Q: The target is a SAV-6107-like HEPN domain-containing protein from Actinomycetes.

Target sequence: MSAAPSHPYPATPSPPLRPRRHVPPSATVMELLDRAQASLLYASQADQVGERYVLAHLAGLRAAAAVLAARTTPARSSRPRSVWEVLPTLAPELTEWAVFFAASARQRAAVERGDRVLPAREADDLVRQAEAFIEVVQDALGVPRTFVRPDYLAPVTPLARHAGR

Starting nanobody, numbered sequentially along the chain: QVQLVESGGGLVQAGGSLRLSCAASGYTGDIFIVGWFRQAPGKEREGVAAMNAGGGRTLYADSVKGRFTISRDKGKNTVYLQMDSLKPEDTATYYCAALEVDRDDYLVFHWGQGTQVTVSS

Folding the sequences together gives this model.
């Protein structure tokens, strides 16, 4: 609860800052995309359906965070906003994805509390959707998609739980 | 609860330099310090220097270009504002600001409590 602090909070976040021409992705964006890929990998390896779902959702959230990191303009409001409400304002091409993950967020919260048990198919579907979303985000941000095959994406000799070593 | 801690403010003579720091702690999600803002007594808050949340692009208010430099530590959530050739009109409370993407899918904008910079003639 926001108490009356001893210092003023600025009411207006910032004056207009001039956007630059297109620039390469920063290290922070790449770190977030790496974390998104890691969550996706852990989700694909998770034996528990609930854990798989939560990790797949986190992969999507981190990909969205990479878009926010790359395109955020300081907001006029300081109150919390759903990432899925903000994402379309920065990347209108991702609007349908934002709707999808907003719905997923409600189910993820229930799963994390232990209030919901999901069929494995729903978790597996979210893994596939998070993977697709990461690829769309990489394209939107101009990040090269490596066609180095992640072990879980290509028809190659499967690796048993290698990440668990 | 998220805390943004500014440091490095103080009293300095015109023409001098100060280096402000801002560090984030207490976050559960991903947090990005986005820039520095200032508010002089009786004036509206203004942006001074910003990085985009990814840190690849910097922006400056016209009044500080060439004198102030924003930078960050790689891999840490610490951002600096190097202020050179300070002028009395730079006197203000300086705030850092951050965006957090928390684990409940919210984007939260955080402000520090501010550090005073006073430039005497």

A: All structures and binding outcomes here are predictions rather than measurements, and they may be mistaken.

Q: What does G54->S + R103->D do to the binder?

A: It ranks higher and becomes the working design. In CDR2, S54 loses glycine's hydrogen bonds to target S26 and A69, while D103 in CDR3 keeps a backbone hydrogen bond to target R108. The binder shifts, bringing its F32 against target L68 and its A50 against target P74. Neither edit can be credited alone.

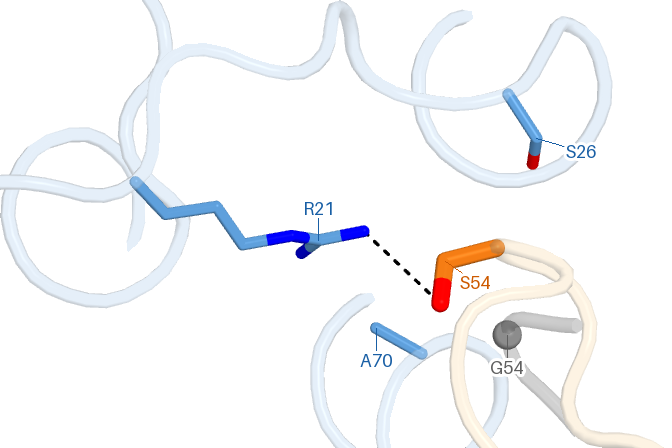
G54->S near target R21, S26 and A70, with the old residue gray, the new one orange and the target blue. Here and below, any dashes link polar atoms that lie close in one sampled model; a bond that most other predictions lack is treated as absent in the text.

Q: What about N52->M + L107->W?

A: That candidate is far inferior by the score. Binder N52 hydrogen-bonds to the backbone of target A70, and binder L107 rests against target L68, V83 and V86. No reliable arrangement is predicted after the edits; methionine may forfeit the bond, or tryptophan may be too bulky.

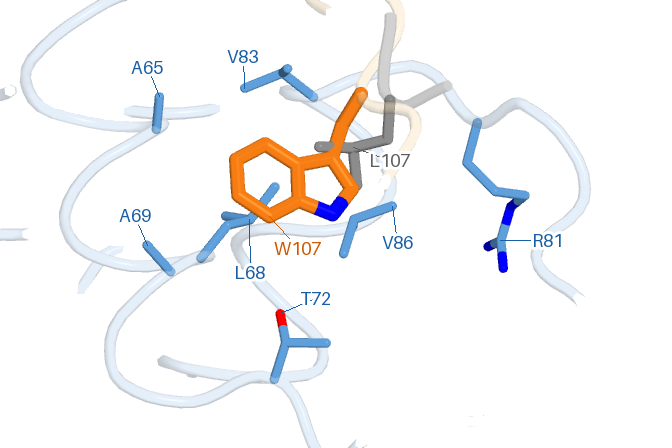
L107->W among target L68, R81, V83 and V86.

Q: How does G55->N + R57->S fare?

A: It ranks far higher and is the new working design. Where glycine had no stable contact, N55 hydrogen-bonds to the backbone of target A70 and T72. S57 gives up arginine's packing against target T73. The binder resettles, and its N52 now bonds to the backbone of target A69 and T72. Asparagine amides plausibly suit the exposed backbone at this helix end, though either edit could contribute.

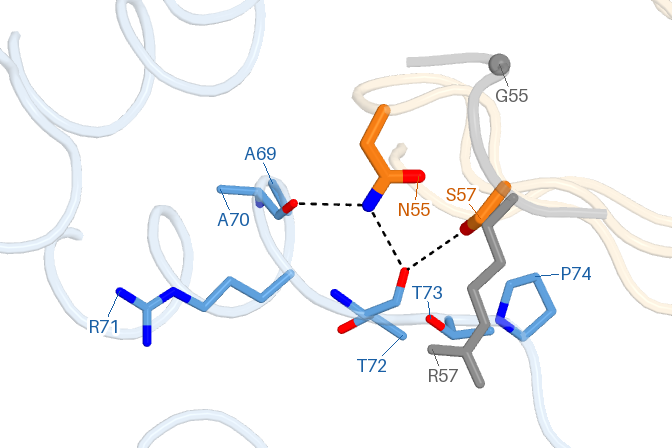
G55->N + R57->S beside target A69 through P74.

Q: And F32->M + A50->L?

A: This pair ranks far lower. F32 in CDR1 lies against target L68, A69 and T72, and binder A50 meets target P74. The edited binder cannot be placed with confidence, so losing the ring or crowding the proline are only possible causes.

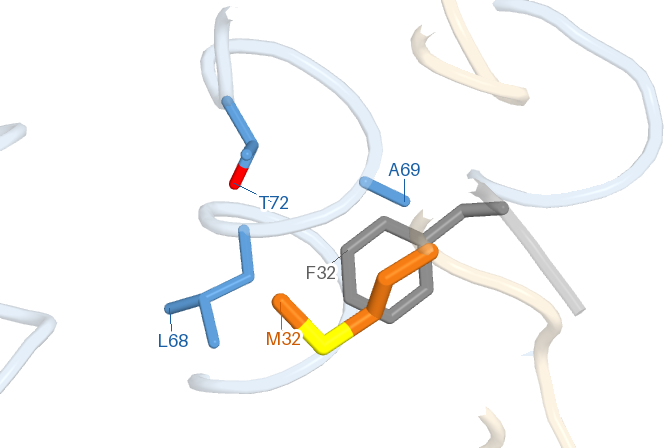
F32->M with target L68, A69 and T72.

Q: What comes of S54->Y + V101->A?

A: By the score, it is far inferior. Y54 leans on target T28 and A69 but loses the hydrogen bonds serine now makes to target S26 and A69. In CDR3, alanine loses valine's packing against target L61, A65 and V83, and the binder shifts. Either loss could matter.

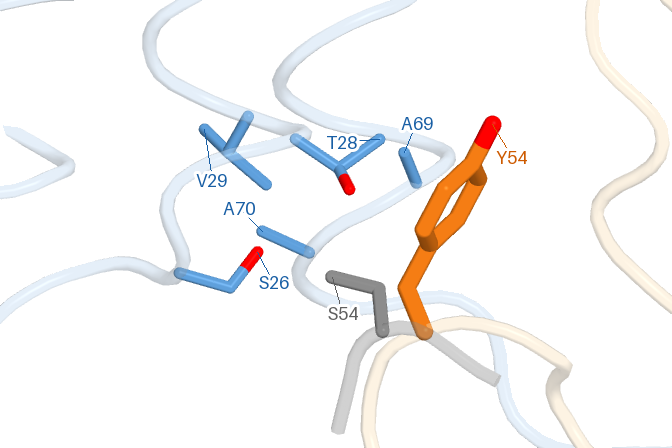
S54->Y near target S26, T28 and A69.

Q: What does V101->D do by itself?

A: It ranks far lower, with no dependable model of the complex. Valine occupies the nonpolar patch formed by target L61, A65 and V83, where burying a charged carboxylate is probably costly.

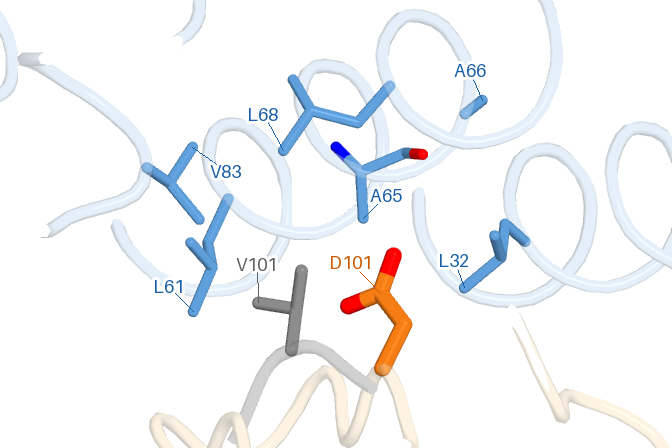
V101->D facing target L61, A65 and V83.

Q: How about A50->S + V101->P?

A: The candidate is far inferior by the score. S50 still meets target P74, but P101 loses valine's nonpolar contacts. Nearby, binder D103 loses the packing against target L58 and salt bridge to target R62 that it has in the working design. Together with the alanine and aspartate results, this suggests valine's shape and hydrophobicity both matter.

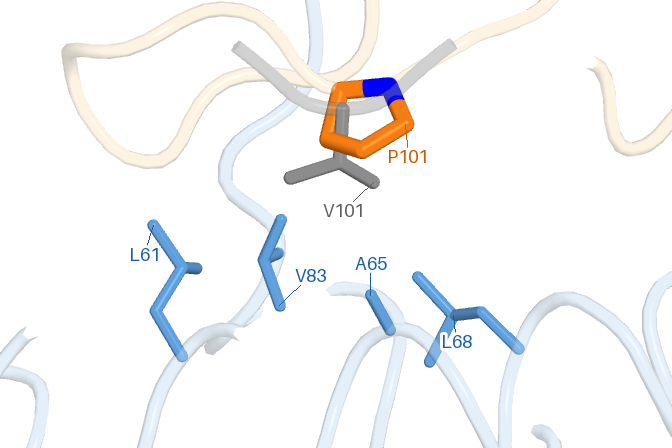
V101->P with target L61, A65, L68 and V83.

Q: Where does N55->R + T58->V land?

A: It ranks far lower. R55 lies along target A70 and R71 and bonds to the latter's backbone, but asparagine's bonds to target A70 and T72 disappear. Binder position 58 only grazes target P74 either way, making the edit at 55 the likelier cause.

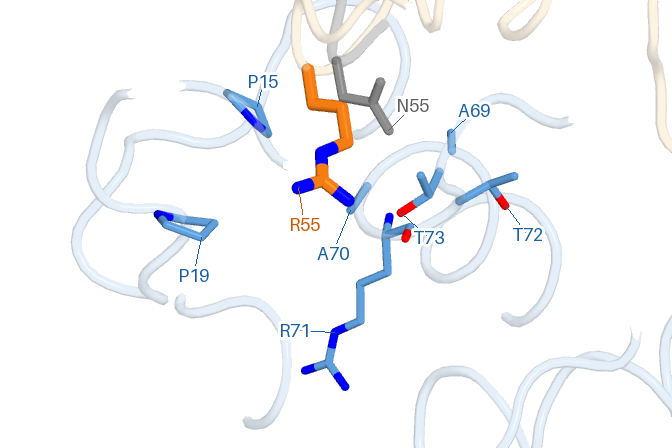
N55->R beside target A70, R71 and T72.

Q: What happens with D103->Y?

A: Tyrosine is inferior by the score. The backbone hydrogen bond to target R108 survives, but the packing against target L58 and salt bridge to target R62 do not. An acid seems the better partner for this arginine-bearing surface.

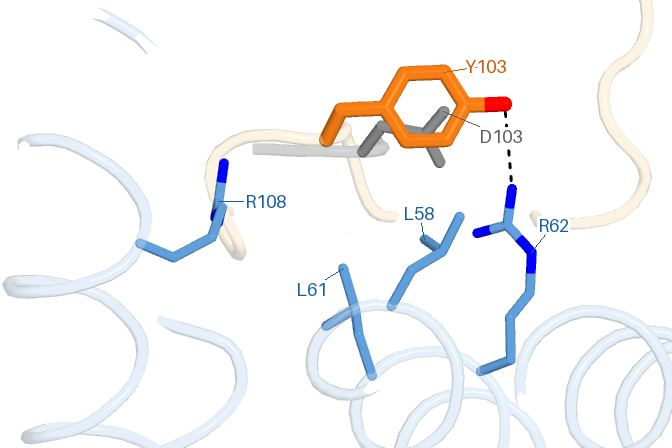
D103->Y near target L58, R62 and R108.

Q: And A53->L + F109->Y?

A: This candidate is superior by the score and becomes the working design. Phenylalanine had no lasting contact, whereas Y109 in CDR3 settles against target S78, as does binder framework residue W111. Binder position 53 has no stable contact before or after. The added loop contacts may explain the gain, although the edits are not separated.

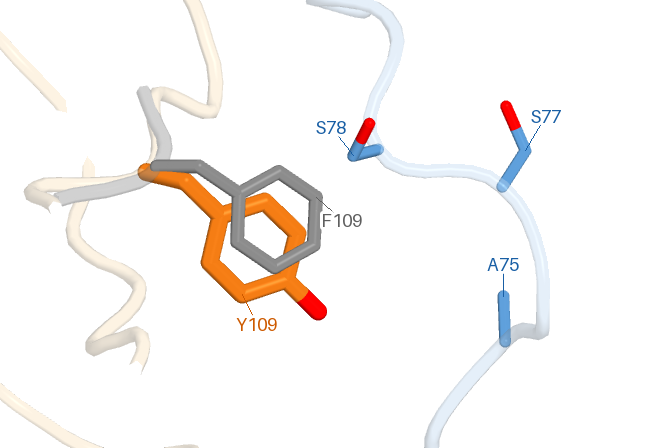
F109->Y alongside target A75, S77 and S78.

Q: What follows from I31->N + N52->D?

A: It ranks far lower, and the binder's placement is uncertain. Binder I31 only brushes target T28, but binder N52 bonds to the backbone of target A69 and T72. Aspartate's side chain cannot donate hydrogen bonds to backbone carbonyls, and neither can the earlier methionine's, which may explain both results.

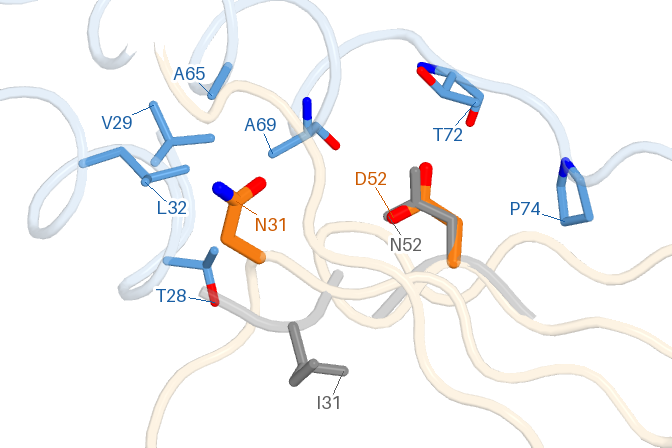
I31->N + N52->D with target T28, A69, T72 and P74.

Q: How does D30->E + N55->S compare?

A: It is inferior by the score. In CDR1, E30 loses aspartate's salt bridge to target R35 and approaches the like-charged target E31. S55 hardly reaches target A70 and loses asparagine's bonds to the target backbone. Both changes look unfavorable.

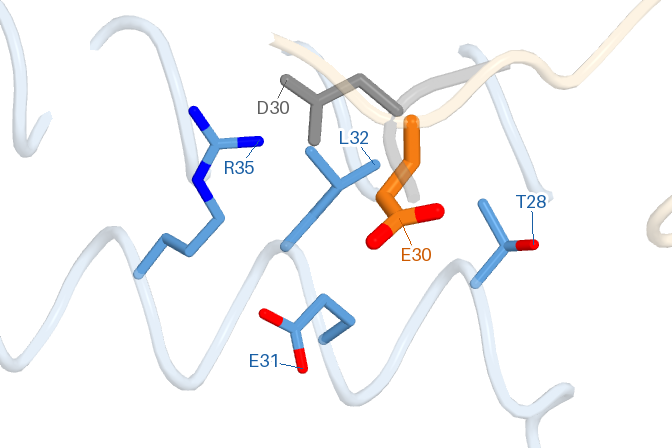
D30->E among target T28, E31, L32 and R35.

Q: What about G29->S + I31->V?

A: It ranks about the same, so the working design stays. S29 gains a hydrogen bond to target E31 while binder Y27 loses its own to that residue, perhaps an even trade. V31, like isoleucine, only skims target T28.

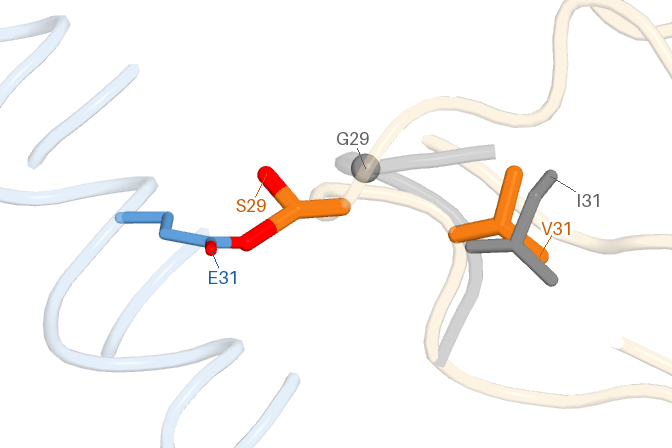
G29->S + I31->V near target E31.

Q: What is the effect of Y27->E + L107->I?

A: The pair ranks lower. E27 loses tyrosine's hydrogen bond to target E31. I107 keeps leucine's contacts with target L68, V86 and R81 and adds target V83. That points tentatively to position 27, where an acid is also a poor match for the target's glutamate.

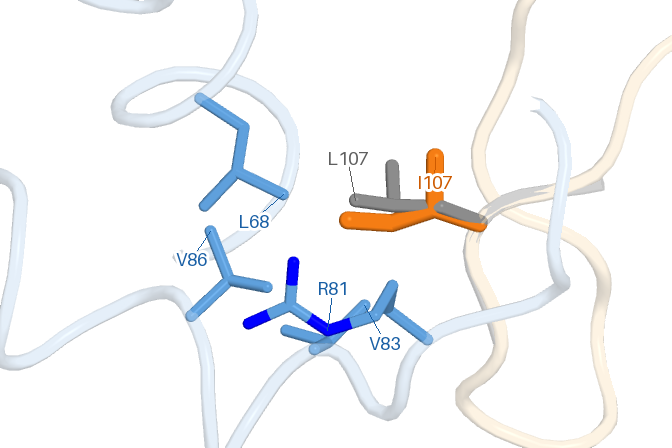
L107->I with target L68, R81, V83 and V86.

Q: And D103->W + Y106->N?

A: By the score, this is inferior. W103 still touches target L58 and bonds to target R108 but cannot form the salt bridge with target R62. N106 loses most of tyrosine's packing along target P80, R81 and S82. The lost charge echoes D103->Y, though the lost ring may also count.

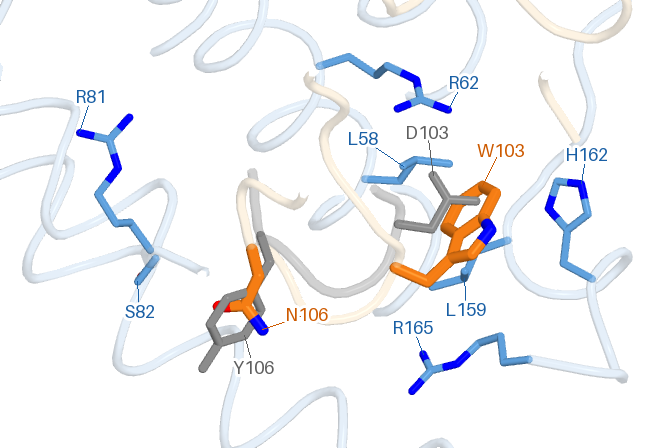
D103->W + Y106->N near target L58, R62, R81 and S82.

Q: What does E100->F do?

A: It ranks higher and is carried into the working design. Neither residue at this CDR3 position makes a stable target contact, and binder F32 loses its contact with target T72. The contacts do not explain the gain.

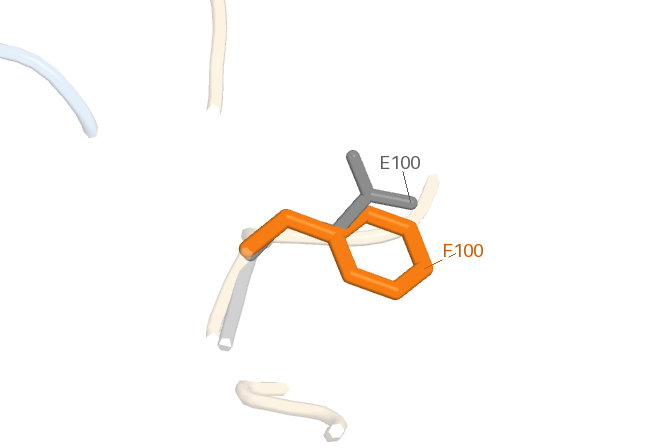
E100->F, with no target residue close enough to be drawn.

Q: Which design is best overall?

A: The one carrying A53->L + G54->S + G55->N + R57->S + E100->F + R103->D + F109->Y. It ranks far higher than the start, and its interface is predicted with confidence.

Its sequence: QVQLVESGGGLVQAGGSLRLSCAASGYTGDIFIVGWFRQAPGKEREGVAAMNLSNGSTLYADSVKGRFTISRDKGKNTVYLQMDSLKPEDTATYYCAALFVDDDDYLVYHWGQGTQVTVSS

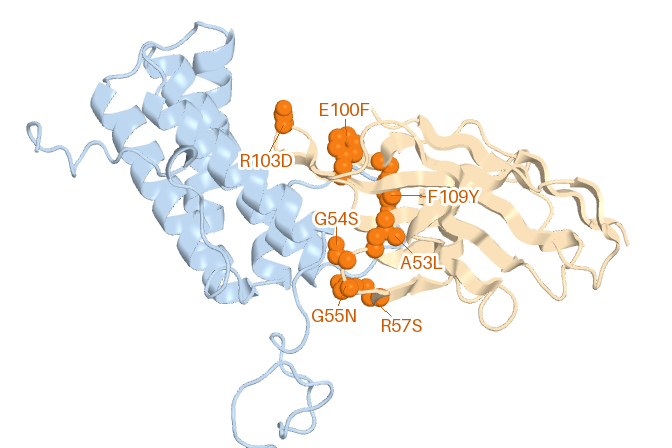
The whole final complex, with the target pale blue, the binder pale orange and side chains that differ from the start as orange spheres.

Q: What does this target want from a binder?

A: The predictions favor a CDR3 with a nonpolar center and acids beside it. Binder V101 fits against target L61, A65 and V83, and binder L107 against target L68 and V86. Binder D103 pairs with target R62, while binder D105, never edited, pairs with target R108 and hydrogen-bonds to target H57 and W84. The binder's aromatic Y106 and Y109 line the target loop from S78 to S82.

In CDR2, they favor compact hydrogen-bond donors: N52 and N55 for the target backbone at A69, A70 and T72, and S54 for target S26. In CDR1, they favor keeping F32 against target L68 and A69, Y27 bonded to target E31, and D30 paired with target R35.

The clearest things to avoid are aspartate at binder position 101 and an aromatic replacing the acid at 103. Replacing either CDR2 asparagine, or adding bulk at binder positions 50, 54 or 107, also looks unfavorable, though that evidence comes only from paired edits.